# Reading a Binder Against a DNA-Repair Methyltransferase

## The surface under the binder

Let's start with the target: methylated-DNA–protein-cysteine methyltransferase from Mogibacterium, a protein that repairs alkylated DNA. The patch we care about centers on a helix running from W126 to H135, flanked by F94, Y113 and R114, and by loops around K124 and from G149 to G156. It mixes basic side chains (R114, K124, R127, R151, R153) with nonpolar ground at A128 and I131.

Target sequence: METVIYDTGIIGKLKIKGNQKEIREIAFLRDPFPSVFFEGSGLSAVEGPAYTRNNLNCAEVAPVLKKACRQIQEYLEEEREEFTFPIRMEGTRFQEEVWCAMLDIPYGETRTYREIAEAAGSPKAWRAVGIAANHNRLPLVIPCHRVIGSRGRLTGYNGGLDIKEKLLTIESHRTMQKQLEE

Our binder is a 67-residue miniprotein. Helix 1 and helix 3 cover much of the patch, and an acidic loop leads into helix 3.

Starting binder sequence: ESMNDRLRRVMRRVYYAYRAVYGVEAPPSTRAFLFEGNDDDEADDEEEDFWGELLDFAIANGMDLSQ

Predicted complex (target, then binder):
Amino acid sequence: METVIYDTGIIGKLKIKGNQKEIREIAFLRDPFPSVFFEGSGLSAVEGPAYTRNNLNCAEVAPVLKKACRQIQEYLEEEREEFTFPIRMEGTRFQEEVWCAMLDIPYGETRTYREIAEAAGSPKAWRAVGIAANHNRLPLVIPCHRVIGSRGRLTGYNGGLDIKEKLLTIESHRTMQKQLEE
Amino acid sequence: ESMNDRLRRVMRRVYYAYRAVYGVEAPPSTRAFLFEGNDDDEADDEEEDFWGELLDFAIANGMDLSQ
Repeated sequence: METVIYDTGIIGKLKIKGNQKEIREIAFLRDPFPSVFFEGSGLSAVEGPAYTRNNLNCAEVAPVLKKACRQIQEYLEEEREEFTFPIRMEGTRFQEEVWCAMLDIPYGETRTYREIAEAAGSPKAWRAVGIAANHNRLPLVIPCHRVIGSRGRLTGYNGGLDIKEKLLTIESHRTMQKQLEE
Repeated sequence: ESMNDRLRRVMRRVYYAYRAVYGVEAPPSTRAFLFEGNDDDEADDEEEDFWGELLDFAIANGMDLSQ
């Protein structure tokens, strides 16, 4: 298992973990000093050097980790809608059913908890969907940010609601730009 | 010890904290789920939105949802 700290700028630093074959974890690292409490990892200030687009190629890590960083940057810059690097998800049966249902949400679209519960084959478990989304170890790729409350209400997100709002805005803006170019 | 029983235990704590701060009572299906063990509910938009508010509150306040 190898780890890369990647500084995206717009959504801060990410900790990306994987092996030579697949990405296993993506975590939002929050700056611990702007607040009284740590958020996210709580150890982001001590995780070592962060790479950016400018020096990622120099990182001594497996190509799959560099590919993941590169594609995440492209997504954030509205140049990419889909990720093609290999991932490995591991969770309870219910968690994996929910995460698979979330993977089916198209770029620029959203779903409610009840819609995800139905798609996951467990319509009466919709209250548990939010918890399963919160346990998502591969945010961005498994698009838990696309799960929202009824009437467009933003709901809890691993990286905080500010990041969730940014991701939804990125997707909405790209979708609008594509429609204007037609 | 079903998944929903564990969820109830966690989310009762969240709800009590939420109510202490905002003074807002849970809608009927949420109360039935949390306190009467009723998993058979007809969720409408109000029930789903309230549940989302509890989750937002828990996450914003660093409450442990992993129970």

Everything here, structures and outcomes alike, is computed, not measured. We compare each candidate with the template, the best design so far.

## Helix 3 and the C-terminal tail

Our first candidate carries D56N, late in helix 3, and L65I, in the tail. In the D56N/L65I variant, the interaction with the target is predicted to be preserved, so the template stays. N56 keeps D56's contact with target T155 and its side-chain hydrogen bond to the backbone of G156. I65 still meets I131 and adds N134. My inference is that a polar, uncharged side chain can do D56's job here.

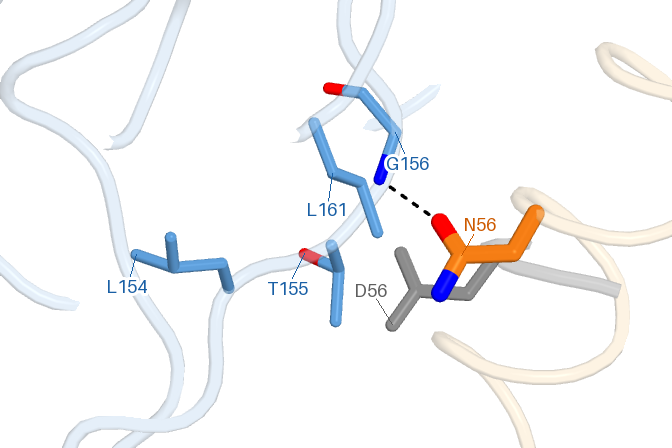
Close-up of D56N, with the old side chain in gray, the new one in orange, and target residues including T155 and G156 in blue. Here and below, any dashes link polar atoms that lie close in one sampled model; the text counts only contacts that most of the models share.

Next, E47D in helix 3 comes with Q67V at the end of the tail. Here's my read on E47D/Q67V: probably a gain in affinity, and both mutations enter the template. E47 only grazes W126 and R127, and D47 has no lasting contact. Q67 touches nothing steadily, whereas V67 rests against I131, and the backbone of L65 now hydrogen-bonds to H135. Nonpolar V67 beside nonpolar I131 may help, though the pair was never split.

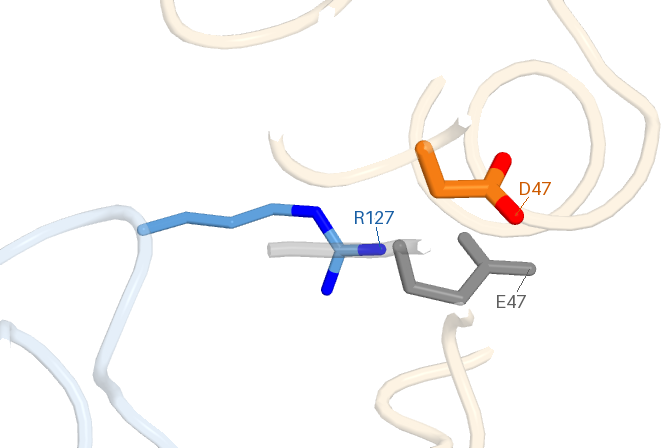
Close-up of E47D near target residue R127.

## The acidic loop and the middle of helix 3

Now two loop mutations together, D41L and A43L. The model says D41L/A43L weakens the interface with the target, and by a large margin; we keep the template. D41 had slight contact with K124 and W126, and L41 has none that lasts. L43 gains contact with R114 and W126 but loses the backbone hydrogen bond A43 made to R114. D47 picks up a salt bridge with R127, evidently not enough. Losing an acid beside basic residues may hurt, but we can't separate the two changes.

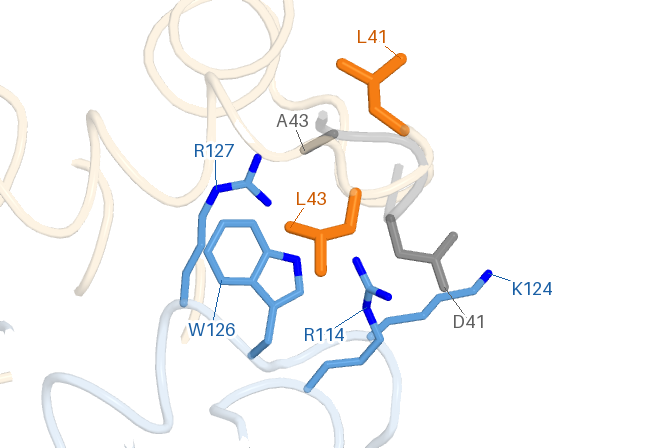
Close-up of D41L and A43L, with target residues R114, K124, W126 and R127.

G52L is a single mutation, midway along helix 3. Our calculations indicate that G52L favors complex formation with the target, so L52 joins the template. G52 scarcely reaches R153 and T155. L52 lies against Y113, R153 and T155, and its backbone hydrogen-bonds to T155. The cost is D45's hydrogen bond to S150 and D49's contact with R153. I infer that the larger nonpolar side chain fills space that glycine leaves open.

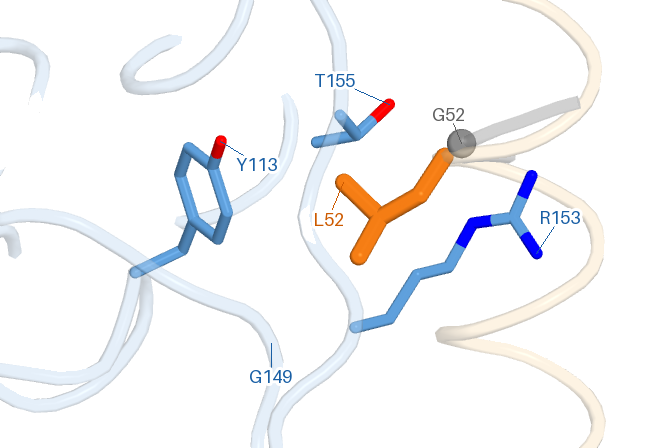
Close-up of G52L, with target residues including Y113, R153 and T155.

Back to the loop for D40F, paired with F33L in helix 2. For binding to the target, D40F/F33L is predicted to be strongly detrimental, and the template stands. F33 sits on R127, while L33 hardly meets it. F40 does reach R127, also through a backbone hydrogen bond, where D40 had no steady contact. Meanwhile A43's backbone bond to R114 and W51's side-chain bond to the backbone of R127 both disappear. Perhaps the new aromatic contact doesn't repay those losses, but the blame can't be divided.

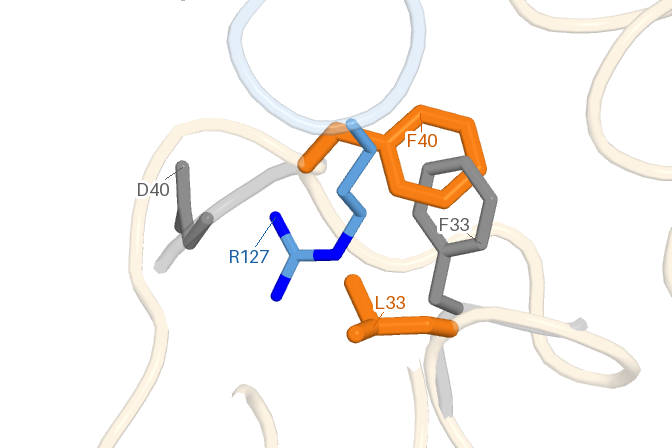
Close-up of D40F and F33L near target residue R127, with the old binder laid onto the new pose.

The same loop position gets another aromatic, this time alone: D40W. For the log: variant, D40W; verdict, predicted destabilizing for binding. The template is unchanged. W40 only brushes R127, and elsewhere the salt bridge between E53 and target R153 is lost. A plausible reading is that this basic neighborhood gives a bulky, uncharged side chain little to hold.

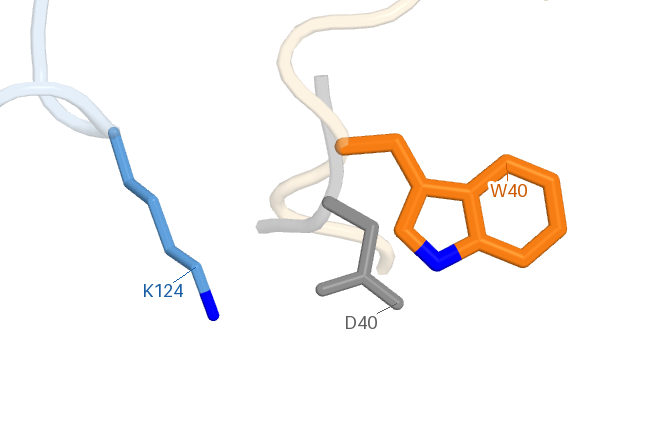
Close-up of D40W near target residue K124.

## Helix 3 over G130 and I131

L55 faces G130 and I131, and here we try L55R. In the L55R variant, the interaction with the target is predicted to be weakened, so L55 stays. This one is instructive, because R55 makes more contacts: it keeps G130 and I131, adds G156, and hydrogen-bonds to Y113, T155 and the backbone of G130. L52 does lose its contact with R153. My inference is that a positive charge sits poorly on this partly nonpolar spot, whatever hydrogen bonds it finds.

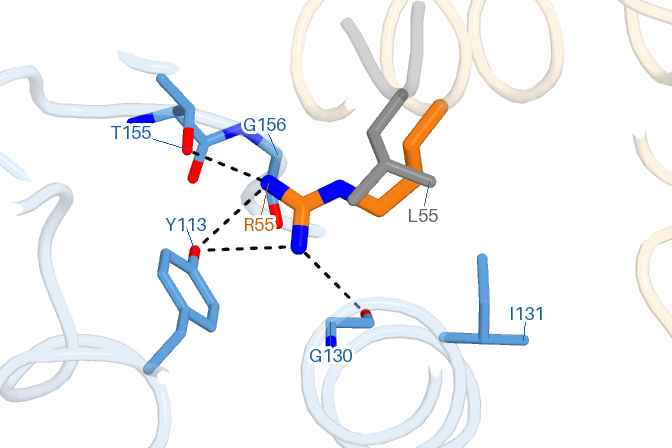
Close-up of L55R, with target residues including Y113, G130, I131 and T155.

L55I comes next, together with D56E. Here's my read on L55I/D56E: probably no real difference, and the template carries on. I55 keeps both G130 and I131, as we might expect from a nonpolar side chain of similar size. D56 has a salt bridge with R153 and hydrogen bonds to T155 and the backbone of G156; E56 merely skims T155, G156 and L161. The contacts don't explain why that loss goes unpunished.

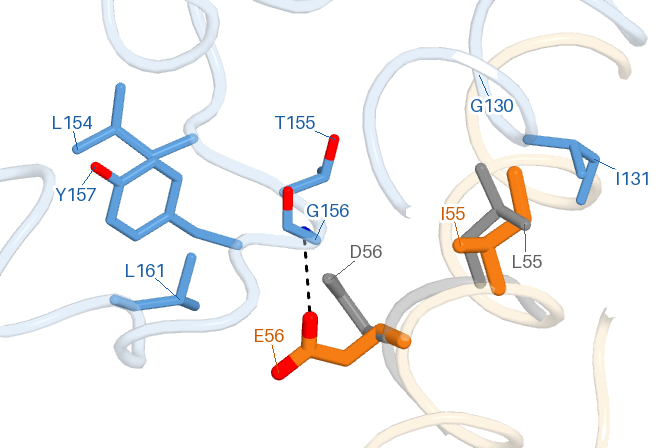
Close-up of L55I and D56E, with target residues including G130, I131, T155 and G156.

At the same position we now try L55F, with D41Y in the loop. The model says L55F/D41Y leaves the interface with the target intact, and the template is kept. F55 holds G130 and I131 and extends to N134 and G156. D41 gives up a hydrogen bond to W126, and Y41 barely meets R127. Nearby, D40 now touches K124 and A43 touches W126. Perhaps the larger nonpolar contact at 55 offsets the loss at 41.

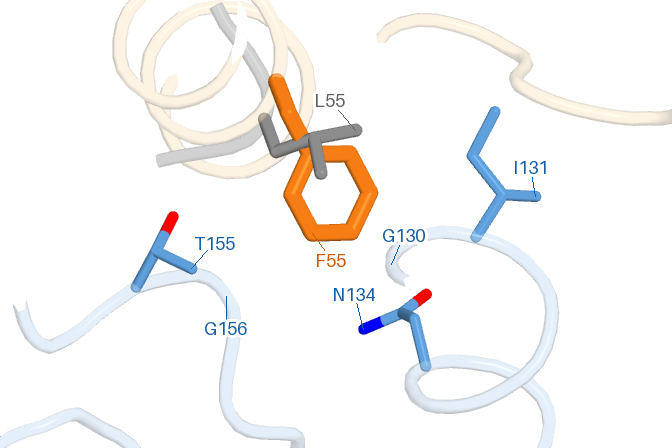
Close-up of L55F, with target residues including G130, I131, N134 and G156.

L55I returns, now beside D45K at the start of helix 3. Our calculations indicate that L55I/D45K is neutral toward complex formation with the target, so neither mutation is carried forward. I55 again keeps G130 and I131. D45 has a salt bridge with R151; K45 cannot form one, since both are positive, yet it stays in contact with R151 and adds S150. Nothing in the contacts says why reversing that charge costs so little.

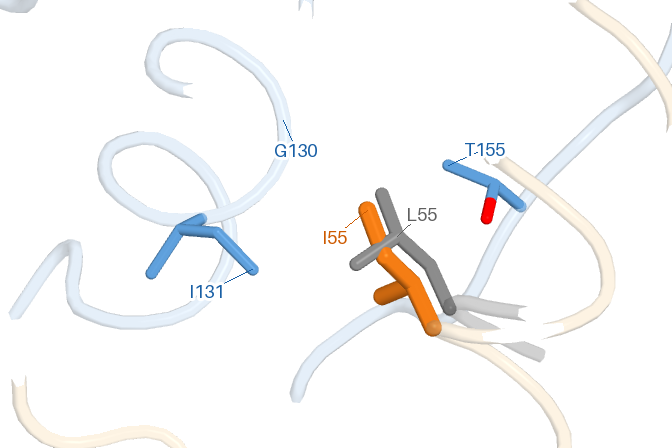
Close-up of L55I, with target residues G130, I131 and T155.

## Helix 1 and the tail by I131

In helix 1, we make L7V and A20R. For binding to the target, L7V/A20R is predicted to be beneficial, and both join the template. L7 meets R127 and A128; V7 meets A128 and I131. Position 20 has no steady contact before or after. Around them, M11 reaches I131, N4's side chain hydrogen-bonds to the backbone of K124, and D39 touches K124, while L55 gives up I131. A smaller nonpolar side chain may suit A128 and I131 better, though A20R's share is unknown.

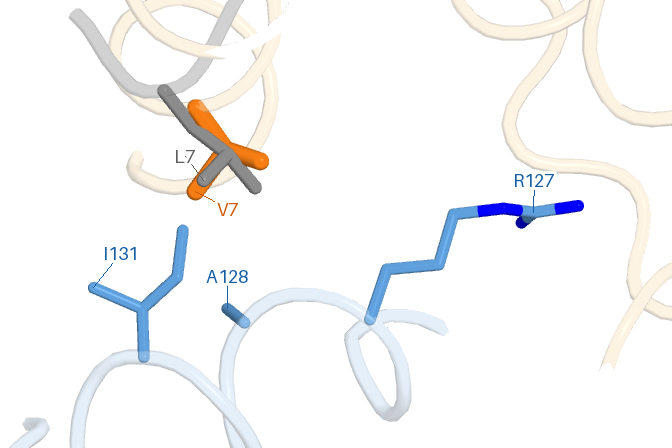
Close-up of L7V, with target residues R127, A128 and I131.

The tail residue changes again with V67L, alongside T30Y in helix 2. For the log: variant, V67L/T30Y; verdict, predicted destabilizing for binding. The template keeps V67 and T30. L67 still rests on I131, and Y30 grazes R127 just as T30 did. The differences lie elsewhere: M11 loses I131, D39 loses K124, and W51 loses its hydrogen bond to the backbone of R127. The larger side chains may disturb their neighbors, but that's only a guess.

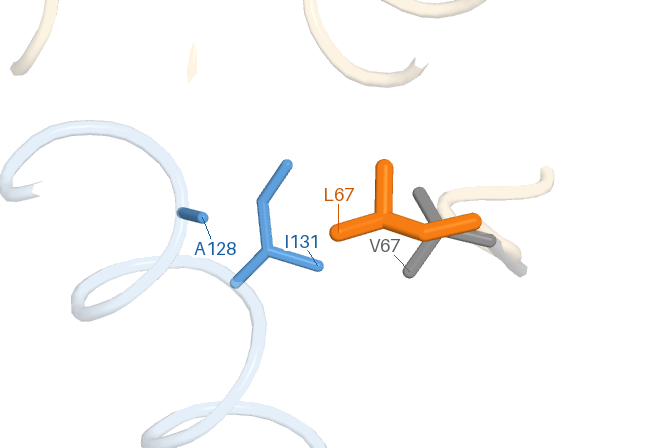
Close-up of V67L, with target residues A128 and I131.

## Helix 3 from S150 to R153

This candidate shortens an acid with E48D and swaps a nonpolar residue with I59S. In the E48D/I59S variant, the interaction with the target is predicted to be preserved, and the template remains. D48 loses the salt bridge with R114 but keeps its hydrogen bonds to S150. S59 drops I59's contact with N134 and G156. Perhaps the surviving polar contacts at S150 are enough to hold this end.

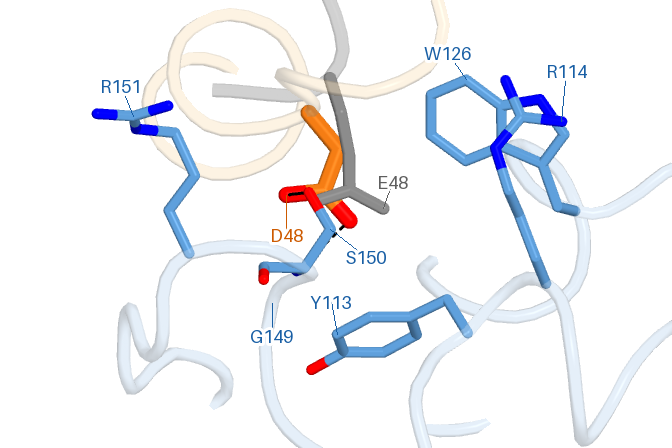
Close-up of E48D, with target residues including R114, W126, G149 and S150.

Next come M11E in helix 1 and E53D in helix 3. Here's my read on M11E/E53D: probably a large loss in affinity, so we stay with the template. M11 sits on I131, and E53 forms a salt bridge with R153. The model doesn't settle on a trustworthy placement for this variant, so there are no new contacts to interpret. A charge at position 11 would suit nonpolar I131 badly, but E53D could contribute too.

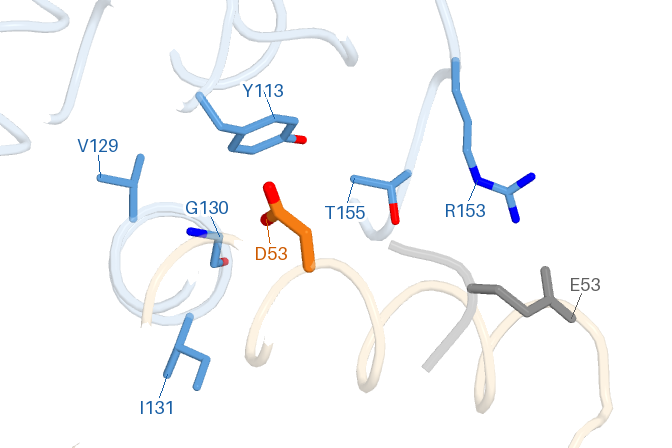
Close-up of E53D, with target residues including R153 and T155, the variant laid onto the earlier design's pose.

Now L52K and D56T, both in helix 3. The model says L52K/D56T weakens the interface with the target, again by a large margin, and neither is kept. K52 still touches Y113 and T155 but loses R153 and the backbone hydrogen bond to T155. T56 barely meets G156, giving up D56's salt bridge with R153. D49 shifts its own salt bridge from R151 to R153. Adding a positive charge and removing a negative one near R153 is a likely problem.

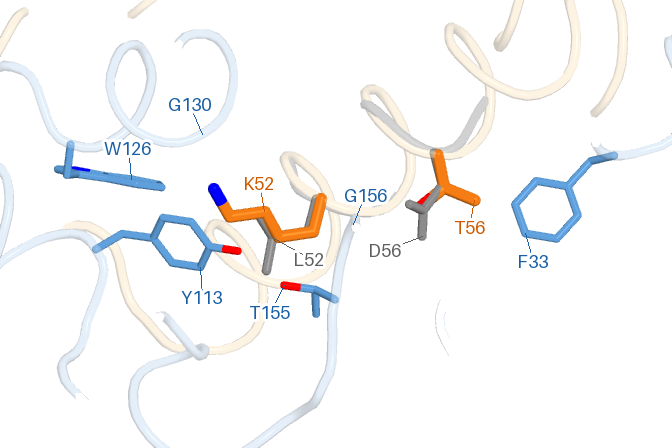
Close-up of L52K and D56T, with target residues including Y113, T155 and G156, the old binder laid onto the new pose.

That was the last candidate. The best design overall is the template after L7V/A20R, which also carries E47D, Q67V and G52L. It is predicted to bind far better than the start.

Final binder sequence: ESMNDRVRRVMRRVYYAYRRVYGVEAPPSTRAFLFEGNDDDEADDEDEDFWLELLDFAIANGMDLSV

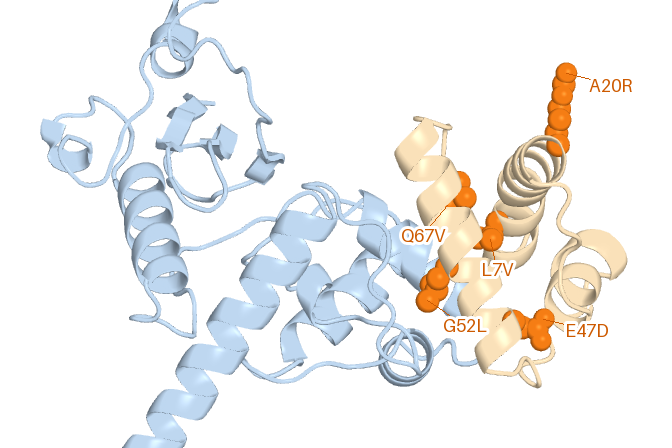
The whole final complex, target in pale blue and binder in pale orange, with the side chains that differ from the start shown as orange spheres.

## What this target wants from a binder

The predictions favor a nonpolar strip facing A128, G130 and I131. V7, M11, L55 and V67 supply it in the final design. Position 55 seems to tolerate leucine, isoleucine or phenylalanine, though the last two were only tried in pairs; arginine, tested alone, is disfavored. Valine appears in the favored pairs at 7 and 67, without proof that it earns the credit.

At position 52, the clearest lesson is to fill the space: leucine beats glycine by itself, reaching Y113, R153 and T155. Lysine there looks risky, but it arrived with D56T.

Around the basic residues, acids are the natural partners: D41 for R127, E48 for R114, D49 for R151, and E53 and D56 for R153. Don't treat every salt bridge as essential, though. D45K, E48D and D56E each lose one in pairs that come out level. In the loop, avoid a bulky aromatic at 40, since tryptophan alone is predicted to hurt, and be wary of D41L with A43L.

So the predictions favor nonpolar side chains over I131, a filled position 52, and a mostly acidic rim, with every new contact weighed against what its neighbors lose.